The starting design was an 87-residue minibinder that sat against an EthD domain-containing protein from Pseudomonadota, mainly through its second and fourth helices.

Target sequence: MIKMVVEVWKKDGMTDAAFTRRWLVEHGALVKQHANAMGFVRYIQSHKQPSPAIEAFAAGRGWKSPPDGLTEVWWESVEAMNAALGSPEGQAASAALAADEVQFIEASKISAFLATEEVIFDYTRETAAA

Starting binder sequence: SKLSPEKAQKIKERLEAAVREVAEEGGDDFLNNPNAGLLFLAFTAYAALLKQNGYIDKIKEKVEFAKAEGMDKMAEKMERALELIEQ

Here is the predicted structure of the unmutated complex.
Amino acid sequence: MIKMVVEVWKKDGMTDAAFTRRWLVEHGALVKQHANAMGFVRYIQSHKQPSPAIEAFAAGRGWKSPPDGLTEVWWESVEAMNAALGSPEGQAASAALAADEVQFIEASKISAFLATEEVIFDYTRETAAA
Amino acid sequence: SKLSPEKAQKIKERLEAAVREVAEEGGDDFLNNPNAGLLFLAFTAYAALLKQNGYIDKIKEKVEFAKAEGMDKMAEKMERALELIEQ
Repeated sequence: MIKMVVEVWKKDGMTDAAFTRRWLVEHGALVKQHANAMGFVRYIQSHKQPSPAIEAFAAGRGWKSPPDGLTEVWWESVEAMNAALGSPEGQAASAALAADEVQFIEASKISAFLATEEVIFDYTRETAAA
Repeated sequence: SKLSPEKAQKIKERLEAAVREVAEEGGDDFLNNPNAGLLFLAFTAYAALLKQNGYIDKIKEKVEFAKAEGMDKMAEKMERALELIEQ
């Protein structure tokens, strides 16, 4: 598997509640609608939760300000990604998703990278084949 | 949400550099060069941003830039994406 990781910030003037609803409900539905055309096999949104303790810890360490959220999308393989992004359907879906994203995400702040995952451990999953 | 001319210029320069790099390394072979599909994805985000800020003519410059770098398949796909985004 290969994934794209995207840091996102809300547009100026949006409340956190409005951003969460717009991203989770409205954009999330659009992503699900286009998932097959994009070749997405998994899509996860991480929504930043306010934490004064984490903010104090970050300030003491000099950390950068965090994004408002994180998007992660997965393809089965690089070949599946290429096939989807190069297809007419994937290209139409890409355009539709981009047109929606600029309505609520501060596009000038987005950062993105392609990644592979290396699982060191995962205690949240019991191996069904025990 | 207001895109300054200075920031628009920096984004333009980053996209042009990416077009050149992909043209030099595998080109617009969407089947075998993952950077072709990724460049197209970056273009759609760029185009949507510029349209929102009233810079449609600057988007069309990127299509001609891709063509000038010998990426005719990329340019055709970019043109089609602009038609969809302008709807």

Binder helix 2 ran from P34, beside target V78, to Q52, which hydrogen-bonded to target K11 and the backbone of V102. Helix 4 lay against target Q91, A92 and A95, and the loop before helix 2 reached target N82 and G86. All structures and effects on binding described here were computed, not measured. Each variant was made from, and compared with, the best design so far, called the template.

F30D+A45Y was strongly favored by the calculation and became the template. In helix 2, A45 had only grazed target A98, whereas the tyrosine lay against target V102 and I110, plausibly filling out a hydrophobic patch. In the loop, D30 gave up the phenylalanine's contact with target G86. Nearby, binder N33 gained a backbone hydrogen bond to target N82, while binder K77 lost its bonds to target G86 and Q91. Neither change was tested alone.

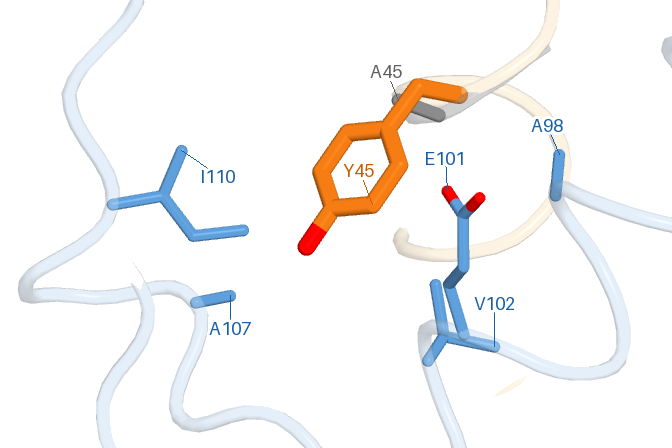
A45Y near target V102 and I110, with the old side chain in gray, the new one in orange and target residues in blue. Only one of the repeated predictions is pictured each time, with dashes for its possible hydrogen bonds; the description keeps to bonds found in a majority of the models.

L84E+I85M underperformed badly in silico. In helix 4, L84 had covered target A92 and A95, but the glutamate kept only A92, while M85 still met A95. Alanines offer a charge no partner, which may explain part of the loss. Binder Q52 also lost its bond to target K11.

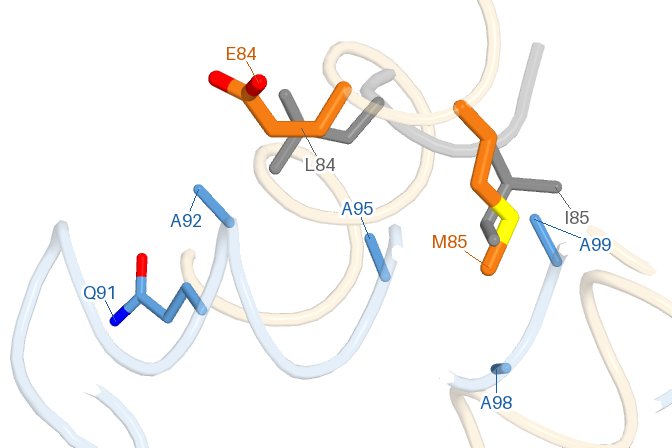
L84E+I85M opposite target Q91, A92 and A95.

F40L+A81S was predicted to be harmless but no improvement, so the template stayed. Leucine preserved the contact of helix 2 with target Q91, and S81 in helix 4 hydrogen-bonded to that glutamine, which the alanine could not do. Binder L31 and T44 lost packing against target N82 and S94, respectively, perhaps offsetting the gain.

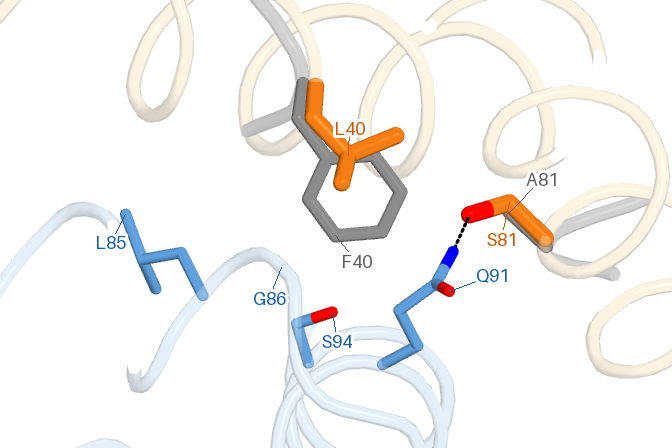
F40L+A81S with target L85, G86, Q91 and S94.

With L49V+Q52L, the binder was much less likely to bind, by the model. Valine kept the contact with target A107 and added V102. L52 also touched target V102, but could not make the glutamine's hydrogen bonds to that residue's backbone and to target K11. Losing these polar links from helix 2 seemed the likelier cause.

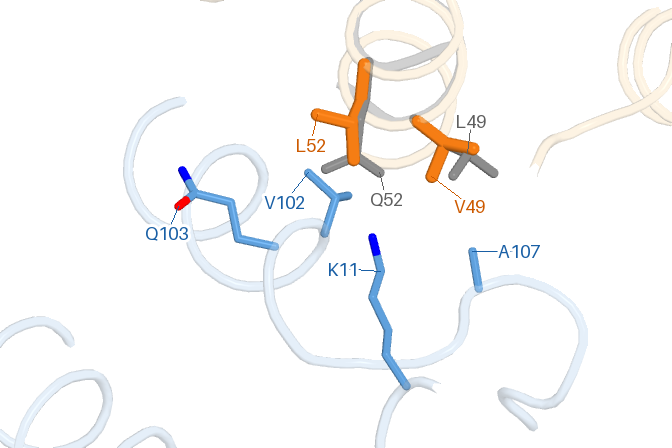
L49V+Q52L with target K11, V102, Q103 and A107.

The predicted effect of F40S+L84M was strongly negative. The small serine only brushed target L85 and Q91, where the phenylalanine had rested firmly on Q91, and M84 held target A92 but let go of A95. Both changes thinned the packing along the same stretch of the target, so either could have been responsible.

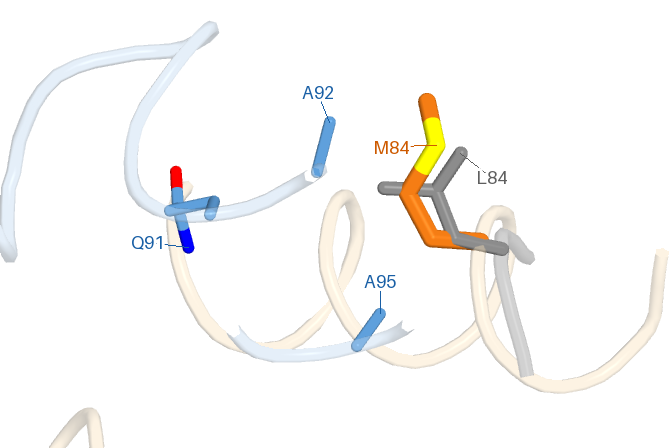
L84M beside target Q91, A92 and A95.

L31Y+T44I was heavily disfavored by the calculation. The tyrosine kept the loop's backbone bond and packing with target N82 but lost the leucine's contact with target E79. In helix 2, I44 met target S94 and A95 just as the threonine had. Both side chains were bulkier, but the contacts did not account for so large a drop.

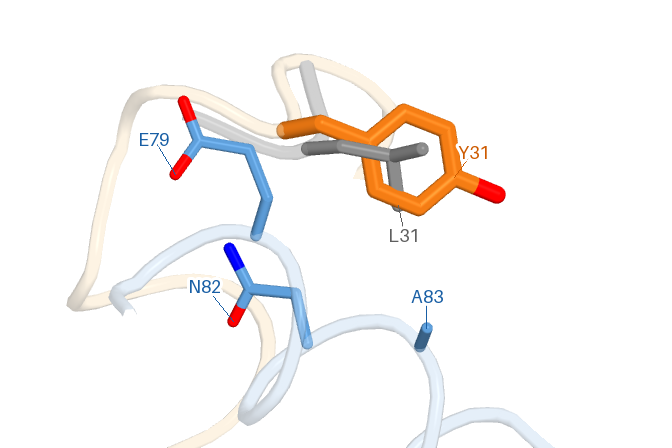
L31Y with target E79, N82 and A83.

A36H+K77Q was predicted to be very harmful. Histidine, like alanine, hardly reached target N82 from helix 2. In helix 4, Q77 settled against target Q91, whereas the template's lysine had only skimmed it and target L85 and G86. The change removed a positive charge, but no lost contact explained the result.

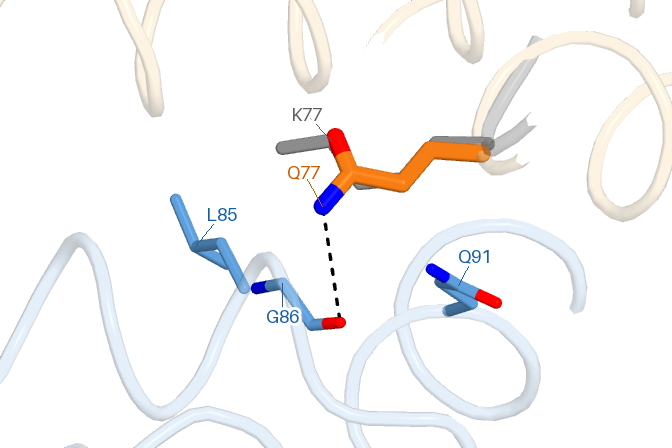
K77Q near target L85, G86 and Q91.

S1A+L41I also underperformed by a wide margin in silico. The N-terminal serine had hydrogen-bonded to target E106 through its side chain and backbone, and the alanine made no lasting contact. In helix 2, I41 kept target M4 and L85 and added W75. The lost bonds may have mattered, or isoleucine, which branches close to the backbone, may have fitted less well despite its extra neighbor.

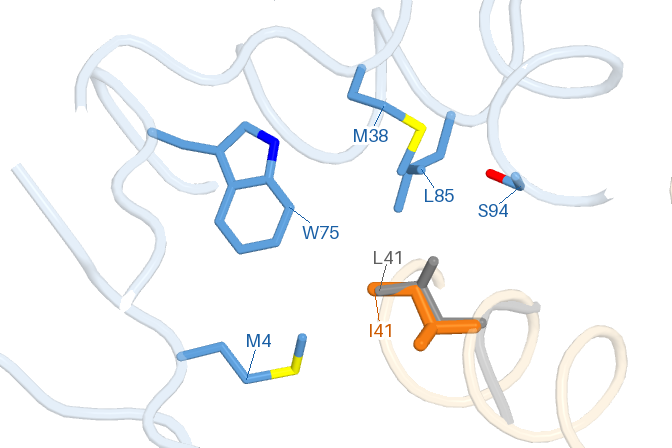
L41I among target M4, M38, W75, L85 and S94.

For L31E+F40L the predicted effect was positive, and this variant became the template. E31 kept the backbone bond to target N82 and the contact with target E79, although it brought like charges together. L40 still lay on target Q91. Binder L38 regained target M81, and binder K77 gained packing on target G86 and a backbone bond to Q91. Those gains had also appeared with F40L+A81S and F40S+L84M, so they could not alone explain the improvement.

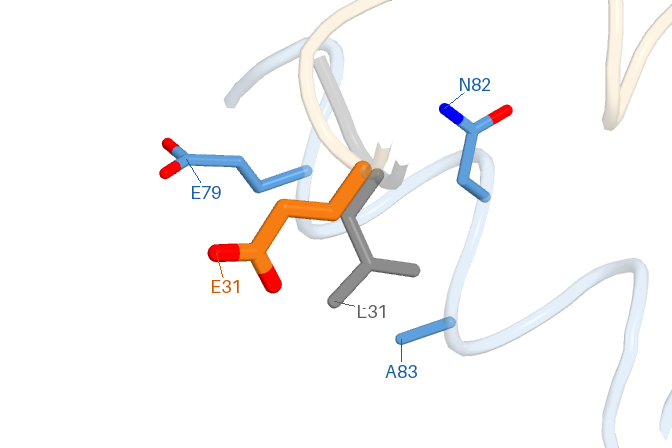
L31E with target E79, N82 and A83.

Y45F+L49K left the binder less likely to bind, by the model. Without the hydroxyl, F45 still covered target V102 and I110 and added A107. K49 kept target A107 but lost V102, which the leucine touched in this template. A charge beside this nonpolar patch was a plausible cost, though the hydroxyl's contribution was not separated from it.

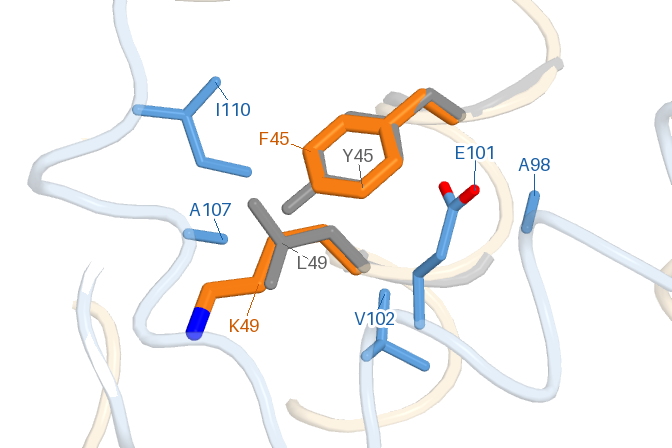
Y45F+L49K with target V102, A107 and I110.

The calculation disfavored D30H+L84I. Loop position 30 remained only marginally in touch with target N82, and I84 met target Q91, A92 and A95 as the leucine had. Binder S1 lost its backbone bond to target E106, while binder T44 recovered target S94. These small shifts gave no clear explanation.

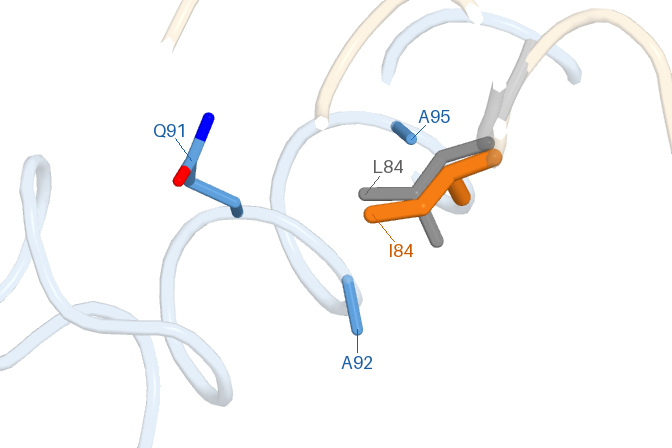
L84I against target Q91, A92 and A95.

N32V+Y45D was predicted to do a great deal of harm. In the loop, valine preserved the asparagine's contact with target E79. The aspartate, however, lost the ring's packing on target V102 and I110 and placed a negative charge near target E101. Binder L49 also came away from target V102. Stripping this patch while adding repulsion probably drove the loss.

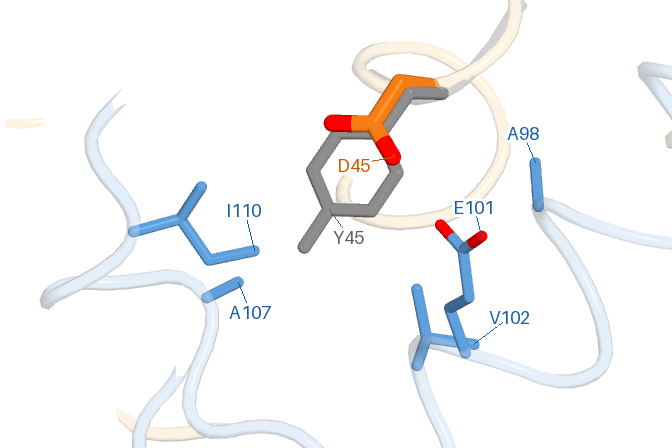
Y45D with target E101, V102 and I110.

E31I+A36I performed about as well as the template in silico and was not carried forward. I31 removed the like-charge pairing with target E79 while still touching it, and kept the backbone bond to target N82. I36 stayed at the fringe of that asparagine. The result suggested that position 31 did not specifically need an acid.

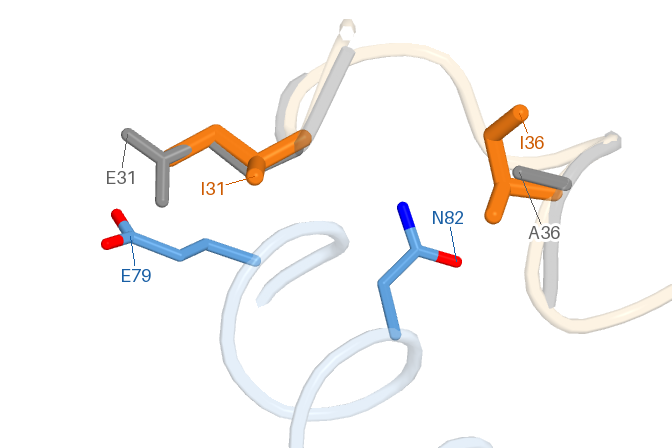
E31I+A36I beside target E79 and N82.

N32D+L49F had a negative predicted effect. D32 replaced the asparagine's packing on target E79 with a close approach of like charges. The larger F49 kept target A107 but lost V102, and binder Y45 also left V102, moving onto target A98 and E101 and hydrogen-bonding to the latter. Repulsion in the loop or rearrangement of the hydrophobic patch could each have contributed.

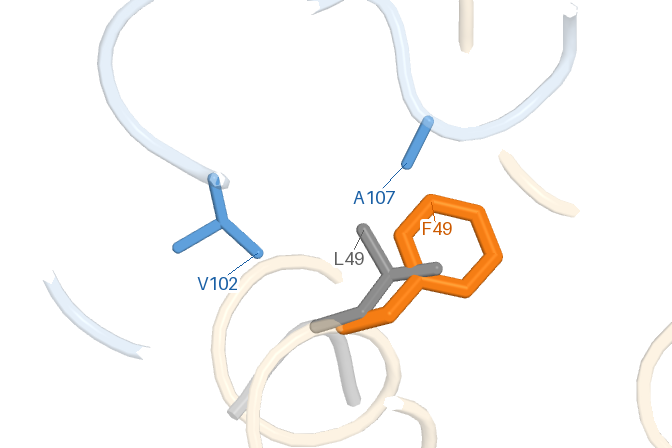
L49F next to target V102 and A107.

P34A+L38R was strongly disfavored, and the calculation could not place this binder on the target with confidence. In the template, P34 had rested on target V78 and L114, and L38 on target M81 and L114. Shrinking one side chain and charging the other would be expected to disrupt this nonpolar cluster at the start of helix 2, but the new contacts were unknown.

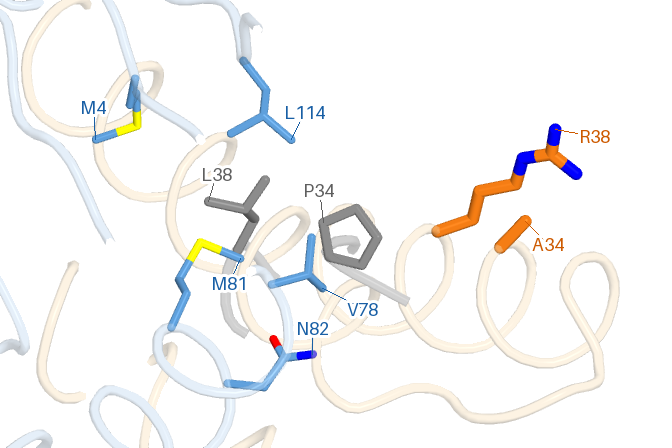
P34A+L38R laid onto the template's pose, with target V78, M81 and L114.

A36T+K62V outperformed the template in silico and replaced it. T36, like the alanine, scarcely met target N82, and position 62 in helix 3 made no consistent target contact as lysine or valine. Binder T44 regained target S94 and binder S1 lost its backbone bond to target E106, but both shifts had also accompanied D30H+L84I. The contacts left this gain unexplained.

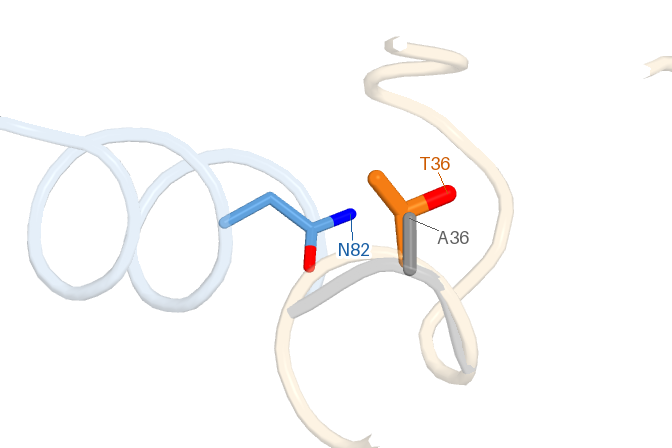
A36T near target N82.

The best design overall thus carried F30D+L31E+A36T+F40L+A45Y+K62V. It had a confidently predicted interface and was, by the model, much more likely to bind than the starting design.

Final binder sequence: SKLSPEKAQKIKERLEAAVREVAEEGGDDDENNPNTGLLLLAFTYYAALLKQNGYIDKIKEVVEFAKAEGMDKMAEKMERALELIEQ

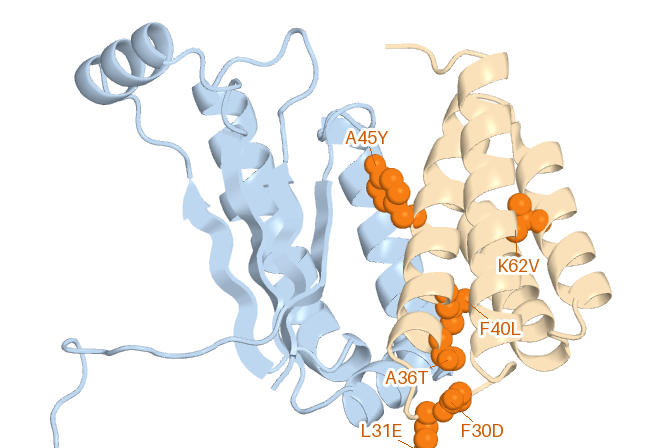
The final complex, with the target in pale blue, the binder in pale orange and side chains that differ from the start as orange spheres.

Because changes came in pairs, the preferences at single positions remained inferences. Overall, the predictions favored a largely nonpolar face on binder helix 2: P34 and L38 against target V78, M81 and L114, L41 against target M4 and L85, and a large aromatic at 45 with leucine at 49 over target V102, A107 and I110. Binder position 40 appeared to need the bulk of leucine or phenylalanine against target Q91, while L84 and I85 covered the target's A92 and A95 surface.

The favored polar links were binder Q52 to the backbone of target V102, backbone bonds from binder positions 31, 33 and 37 to target N82, and bonds from binder K77 and R80 to target Q91. Position 31 accepted either an acid or isoleucine. The predictions argued against charges at binder positions 38, 45, 49 and 84, an acid at 32 beside target E79, a small side chain at 40 and a nonpolar one at 52. Even the conservative changes L41I and L84I appeared only in disfavored variants, leaving leucine the best-supported choice at both sites.